Interviewer: The target is 6-carboxy-5,6,7,8-tetrahydropterin synthase from Planctomycetota, possibly just one domain of it. The site is a helical surface that mixes hydrophobic and charged side chains.

The target sequence is: MEAGQMDHVLVSQQYEFSAAHRLHVPSLSDEQNRQTFGKCNNPSGHGHNYRLEVTVRSPLDTSGRIASVEQIDELVDRVITERFDHKHLNRDTEEFADINPSVEHIAKVIYDLLIEPVAAIGLSMACVRVWETGKTVCTYRG

The starting nanobody is: QVQLVESGGGLVQPGRSLRLSCAASGYTRRILYMAWYRQAPGKQRELVASIIADVIINYADSVKGRFTISRDNGKNTVYLQMNSLKPEDTAVYYCNVGLDSYWGQGTQVTVSS

Here is the predicted structure of the unmutated complex.
């Protein structure tokens, strides 16, 4: 086989962060916003304890070793947790200044933020999963 | 348009120090990968130091303990403090941001008597 071809594995790590957000569309009436977004339309913000799973693709060399999970944890902590934990996403982050911080957008934004630093350590992003509640998960795969 | 401006190169005697800086402009967001590479005449460009998300720092073995990479908090400026310079450090030094996405034009460092 040509040089560079090798098996890959998926490595997943889990994290948590807490954040407040408001889901609101200015072009809708107050009643339409309340009907569309419910509790998440609260003008004072609405908080969640998010669970986050980051899955990266790691080469599996002939020794069976994978990349250090400590580096993945360091990147996620610095790039994601420190950025969003205990924040109001709409007010305190640039990433959600122009988009509603729904769980779907949160998953995409986290994925996009991790592409570069994960690539820099020789890995690639496979997917991000975000739980806003205990029952429902959003998976973003790029 | 993203632009990179390197500065701080020059001619110095062995054992002396230089500090390189690279300012990135035209970015709308914080850059998470910043690095210094160098290329001596007739050689391949090599990584000197990189800083990833302000937490993962790598150095070439030949510069460990002598060079320090750092960046401004909240700004897109990266520095390379080069101490105890040797003639072998003579090269054009290039700033790289965004993992091969953007390269500076280079700044010459010459270490000689």
């Amino acid at each position: 086989m040509e040089a560079g071809q090798m098996d890959h594995v998926l490595v997943s790590q889990q994290y948590e962060f807490s954040a407040a957000h408001r889901l609101h569309v200015p072009s809708l009436s107050d009643e339409q916003n309340r009907q569309t977004f419910g509790k998440c339309n609260n003008p004072s913000g609405h908080g969640h304890n998010y669970r986050l799973e980051v899955t990266v693709r790691s080469p599996l060399d002939t020794s069976g070793r994978i990349a250090s999970v400590e580096q993945i944890d360091e990147l996620v902590d610095r790039v994601i947790t420190e950025r969003f934990d205990h924040k109001h996403l709409n007010r305190d982050t640039e990433e959600f200044a122009d988009i509603n911080p729904s769980v779907e957008h949160i998953a995409k934004v986290i994925y996009d933020l991790l592409i570069e630093p994960v690539a820099a350590i020789g890995l690639s992003m496979a997917c991000v999963r975000v739980w806003e509640t205990g029952k429902t998960v959003c998976t973003y795969r790029g | 348009q993203v632009q990179l401006v390197e500065s701080g190169g020059g001619l110095v005697q062995p054992g002396r120090s230089l500090r390189l800086s690279c300012a990135a402009s035209g970015y709308t967001r914080r850059i998470l990968y910043m690095a210094w590479y160098r290329q001596a005449p007739g050689k391949q460009r090599e990584l000197v130091a990189s800083i990833i998300a302000d937490v993962i720092i790598n150095y070439a073995d030949s510069v460990k303990g002598r060079f320090t990479i750092s960046r401004d908090n909240g700004k897109n400026t990266v520095y390379l403090q080069m101490n105890s310079l040797k003639p072998e450090d003579t090269a054009v030094y290039y700033c790289n941001v965004g993992l091969d996405s953007y390269w500076g034009q280079g700044t010459q460092v010459t270490v000689s008597s």

How should we read the results?

Designer: Every structure and every effect on binding here is inferred by computation, and none is measured. Numbering runs sequentially along each chain, without an antibody scheme.

Interviewer: What does D54L, in the binder's CDR2, do?

Designer: D54L is predicted to impair binding severely. The binder's Asp54 has no stable target contact to begin with, and with leucine in its place the nanobody cannot be placed reliably. The contacts don't explain the loss.

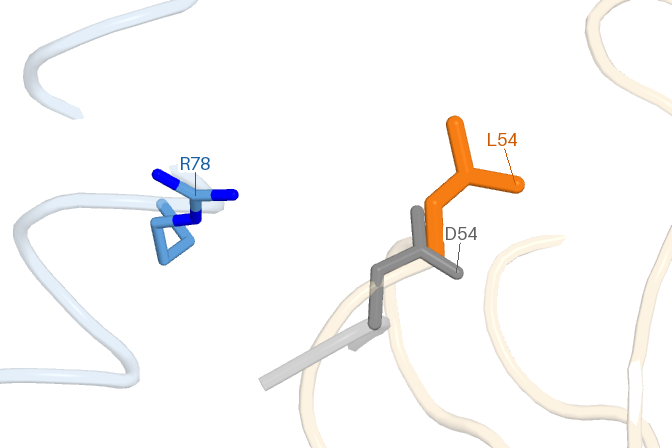
D54L is shown with target Arg78, with the old side chain in gray, the new one in orange and target residues in blue. In every panel, a dashed line is a polar contact in that particular model; the discussion ignores those that don't recur across predictions.

Interviewer: And Y33A/G98N, in CDR1 and CDR3?

Designer: Y33A/G98N is far inferior to the start by the score. Neither original binder residue holds a steady contact, and removing the ring while enlarging the glycine leaves no dependable pose. Neither mutation can be blamed alone.

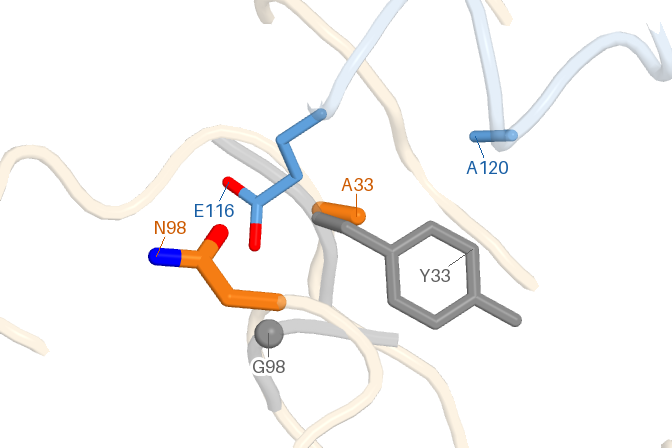
Y33A/G98N is laid onto the earlier design's pose, with target Glu116 and Ala120.

Interviewer: What about R30I in CDR1?

Designer: R30I is predicted to improve binding, and it becomes the working design. The binder's Arg30 has no consistent partner, whereas Ile30 grazes target Arg83, and the pose shifts. Removing a positive charge near that arginine may ease repulsion.

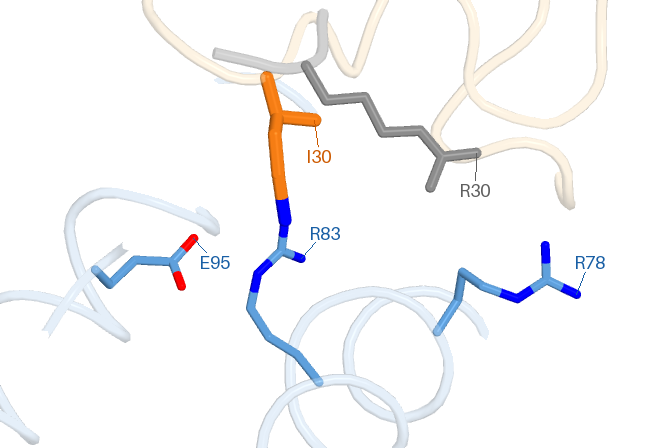
R30I is shown with target Arg78, Arg83 and Glu95.

Interviewer: How does D54E/L99I fare on that background?

Designer: This candidate is predicted to bind much more weakly. In the working design, binder Asp54 brushes target Arg78, and binder Leu99 rests on target Ala119 and Ala120. The mutations preserve charge and hydrophobicity, yet no reliable pose remains, so length or branching may matter at one or both positions.

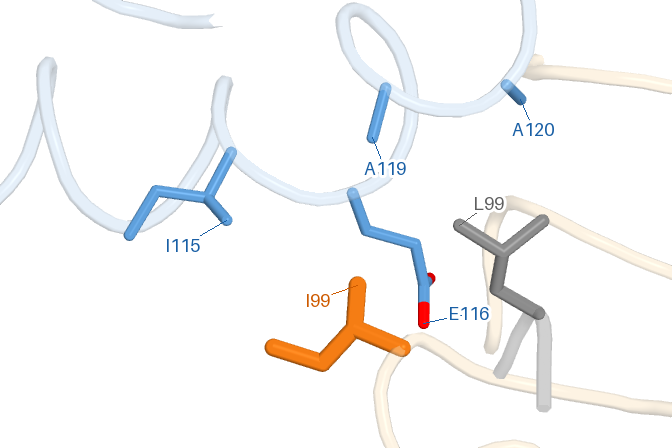
L99I is laid onto the earlier design's pose, with target Ile115, Glu116, Ala119 and Ala120.

Interviewer: What happens with L32Y/I52V, in CDR1 and CDR2?

Designer: L32Y/I52V is predicted to be advantageous, and both mutations carry forward. Binder Tyr32 keeps leucine's packing against target Val79 and Pro117 and its backbone hydrogen bond to Glu116, and adds a hydrogen bond to Arg83. Binder Val52, like isoleucine, sits against target Pro117 and Ala120. Elsewhere, binder Arg29 gains a salt bridge to target Glu116, and binder Ala53 a backbone hydrogen bond to target Arg78. Both loops may be better seated, though the credit can't be divided.

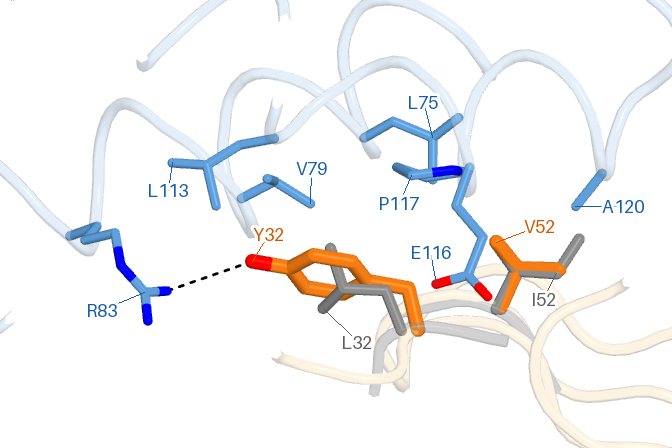
L32Y/I52V is shown with target Val79, Arg83, Glu116, Pro117 and Ala120.

Interviewer: And the neighboring mutation Y33I?

Designer: By the score, Y33I is far inferior. Either side chain lies against target Glu116 and Ala120, but with isoleucine, binder Leu99 loses its packing against target Ala119. The tyrosine may help position CDR3.

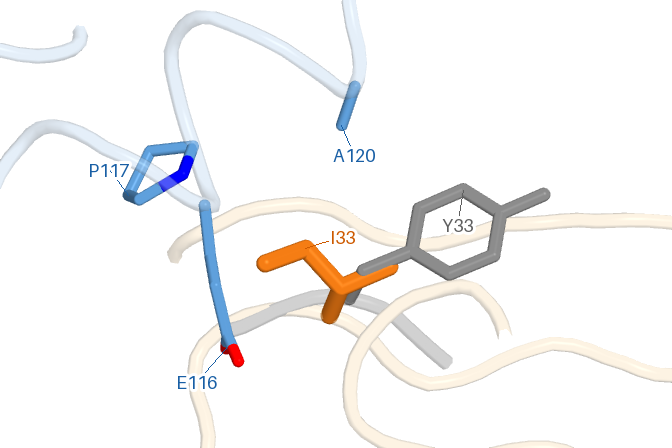
Y33I is shown with target Glu116, Pro117 and Ala120.

Interviewer: What comes of Y32L/L99G?

Designer: Y32L/L99G is predicted to be very damaging, and it leaves no trustworthy pose. The binder gives up the tyrosine that bonds to target Arg83 and the leucine covering target Glu116, Ala119 and Ala120. Glycine also makes a loop more flexible, so several losses could contribute.

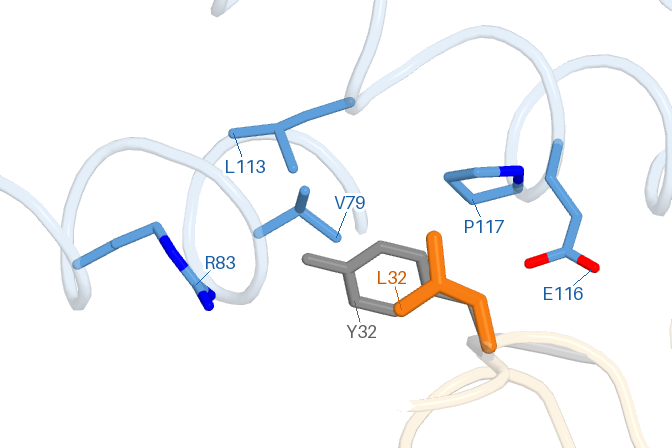
Y32L is laid onto the earlier design's pose, with target Val79, Arg83, Glu116 and Pro117.

Interviewer: How about Y32F/G98A?

Designer: Y32F/G98A is predicted to bind more tightly and becomes the working design. Binder Phe32 loses the hydrogen bond to target Arg83 but adds Leu113 to its packing against Val79 and Pro117, keeping the backbone bond to Glu116. A nonpolar ring plausibly suits that hydrophobic patch. Binder Ala98, like glycine, only skims target Glu116, against which binder Leu99 no longer packs. Either mutation could supply the gain.

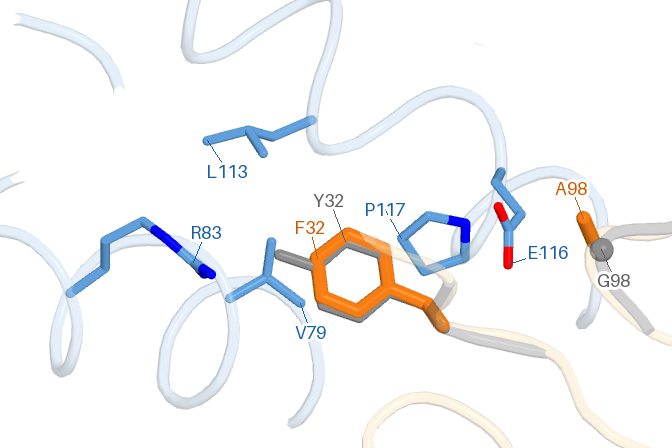
Y32F/G98A is shown with target Val79, Arg83, Leu113, Glu116 and Pro117.

Interviewer: What if the two rings trade places, in F32Y/Y33F?

Designer: F32Y/Y33F is predicted to impair binding. Binder Tyr32 regains the bond to target Arg83 and packs against Glu116, but loses Leu113. Binder Phe33 retains tyrosine's packing and its backbone bond to target Glu116. The cost might lie in the added hydroxyl, the removed one, or both.

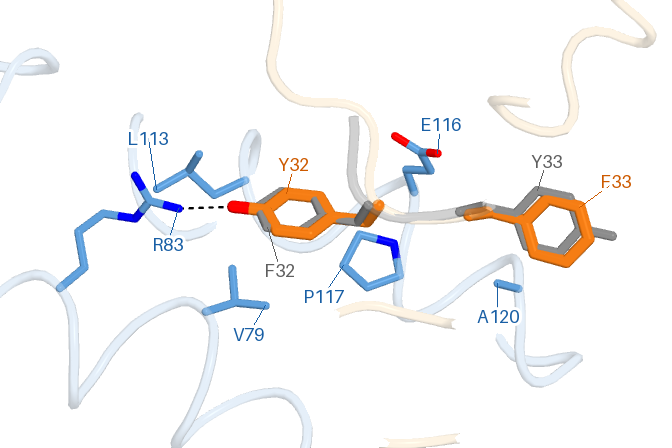
F32Y/Y33F is shown with target Val79, Arg83, Leu113, Glu116 and Ala120.

Interviewer: And Y33N/V55M?

Designer: That pair is far inferior by the score, with no convincing placement on the target. Binder Asn33 replaces a broad ring against target Glu116 and Ala120 with a small polar group. Binder Met55 is longer than the valine that fits against target Glu74 and Arg78. Either could upset the fit.

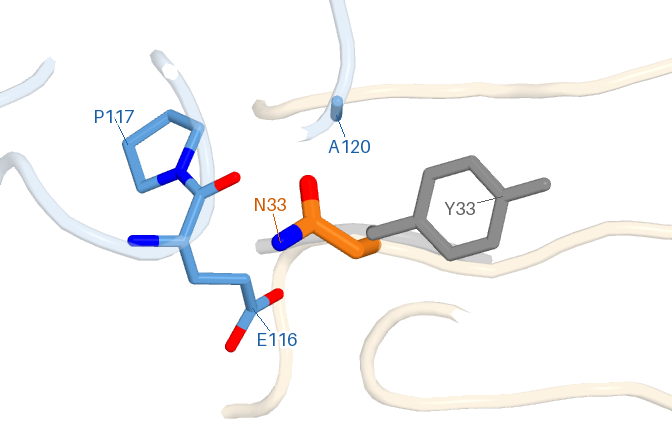
Y33N is laid onto the earlier design's pose, with target Glu116, Pro117 and Ala120.

Interviewer: What does F32N do alone?

Designer: F32N is predicted to impair binding greatly. Binder Asn32 keeps the backbone bond to target Glu116 and the contact with Pro117, but loses Val79 and Leu113. Binder Arg29 also loses its salt bridge. This suggests the backbone bond is not enough without hydrophobic bulk.

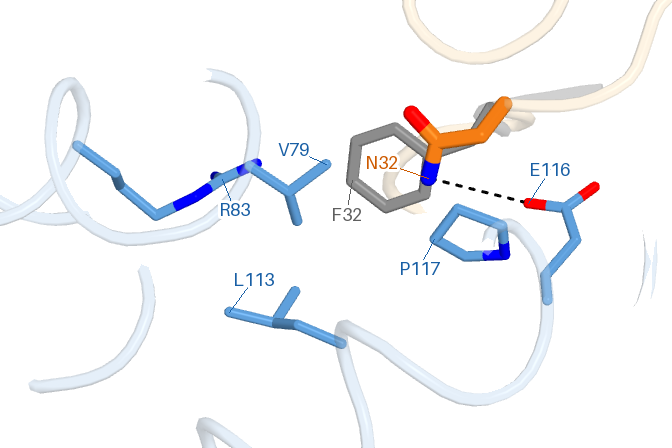
F32N is shown with target Val79, Leu113, Glu116 and Pro117.

Interviewer: How does I30L compare?

Designer: I30L is inferior by the score. Binder Leu30 makes the same glancing contacts as isoleucine with target Arg83, Leu113 and Glu116, plus one with Glu95. Such faint contacts don't account for the difference.

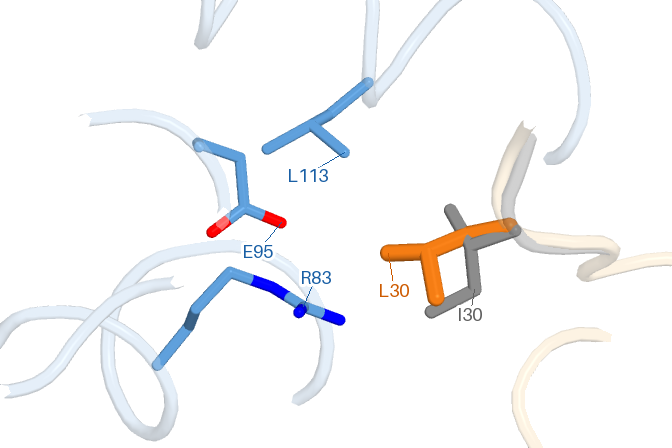
I30L is shown with target Arg83, Glu95 and Leu113.

Interviewer: And Y33V?

Designer: With Y33V, the nanobody is predicted to bind more weakly. Binder Val33 keeps the backbone bond to target Glu116 and still meets Glu116 and Ala120. The partners are unchanged, though the smaller side chain may cover them less fully.

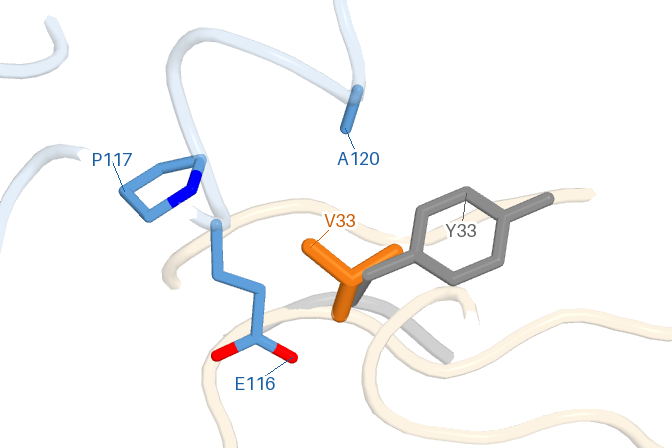
Y33V is shown with target Glu116, Pro117 and Ala120.

Interviewer: What about F32Y/A98N?

Designer: F32Y/A98N is predicted to be highly damaging. Binder Tyr32 bonds to target Arg83 but loses Leu113, and binder residues 32 and 33 both lose their backbone bonds to target Glu116. Packing also disappears between binder Tyr33 and target Glu116, and between binder Leu99 and target Ala119, although binder Val52 gains target Ile121. Binder Asn98, like alanine, only grazes Glu116. Since Tyr32 keeps its backbone bond in other candidates, the asparagine may be displacing CDR1, but it is never tested alone.

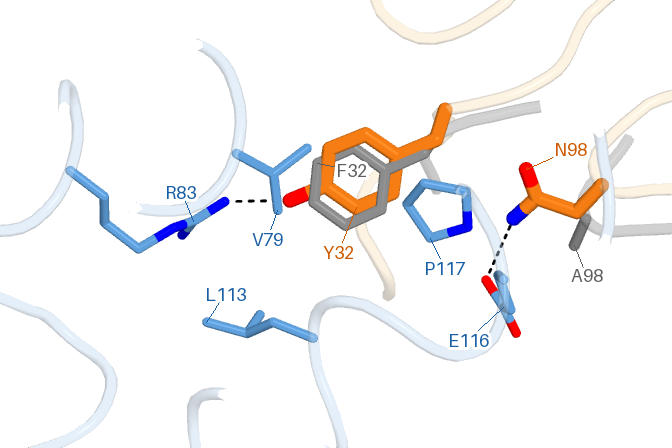
F32Y/A98N is shown with target Val79, Arg83, Leu113, Glu116 and Pro117.

Interviewer: How does I30V/L99I turn out?

Designer: I30V/L99I is predicted to impair binding. Binder Val30 trades a light touch on target Leu113 for one on Glu95. Binder Ile99 keeps target Ala119 and Ala120 and adds Glu116. These contacts offer no clear cause.

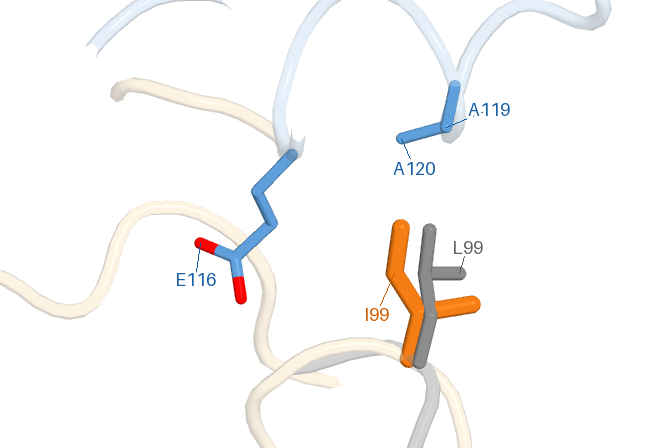
L99I is shown with target Glu116, Ala119 and Ala120.

Interviewer: Which design is best overall?

Designer: The one carrying R30I/L32F/I52V/G98A relative to the start. It is predicted to bind far more tightly than the starting nanobody, and its interface is modelled with confidence.

Its sequence is: QVQLVESGGGLVQPGRSLRLSCAASGYTRIIFYMAWYRQAPGKQRELVASIVADVIINYADSVKGRFTISRDNGKNTVYLQMNSLKPEDTAVYYCNVALDSYWGQGTQVTVSS

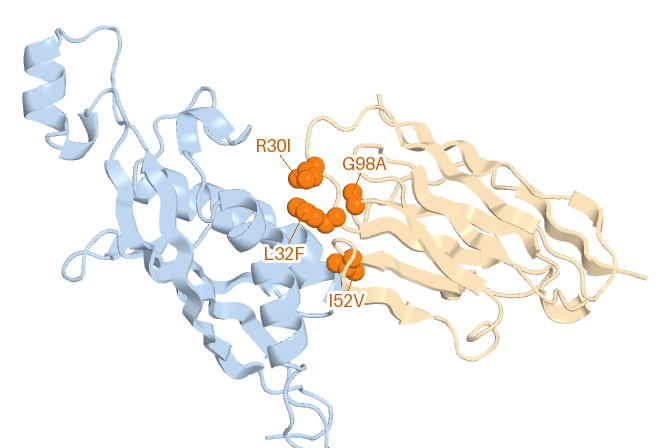
The whole final complex is shown with the target in pale blue, the binder in pale orange and side chains that differ from the start as orange spheres.

Interviewer: So what does this target want from a binder?

Designer: The predictions favor hydrophobic packing flanked by salt bridges. In CDR1, Phe32 covers target Val79, Leu113 and Pro117, Tyr33 lies against target Glu116 and Ala120, and both make backbone hydrogen bonds to Glu116. Binder Arg29 pairs with that same glutamate, and binder Asp54 with target Arg78.

Aliphatic binder side chains fill out the interface: Val52 on target Pro117 and Ala120, Val55 on target Glu74 and Arg78, Ile56 on target Gln71, Leu75 and Ile121, and Leu99 on target Ala119 and Ala120.

The predictions also favor isoleucine at binder position 30, and argue against a small polar residue at 32 or a branched aliphatic one at 33. Asparagine at 98 and replacements for Leu99 look unfavorable too, though those appear only alongside other mutations.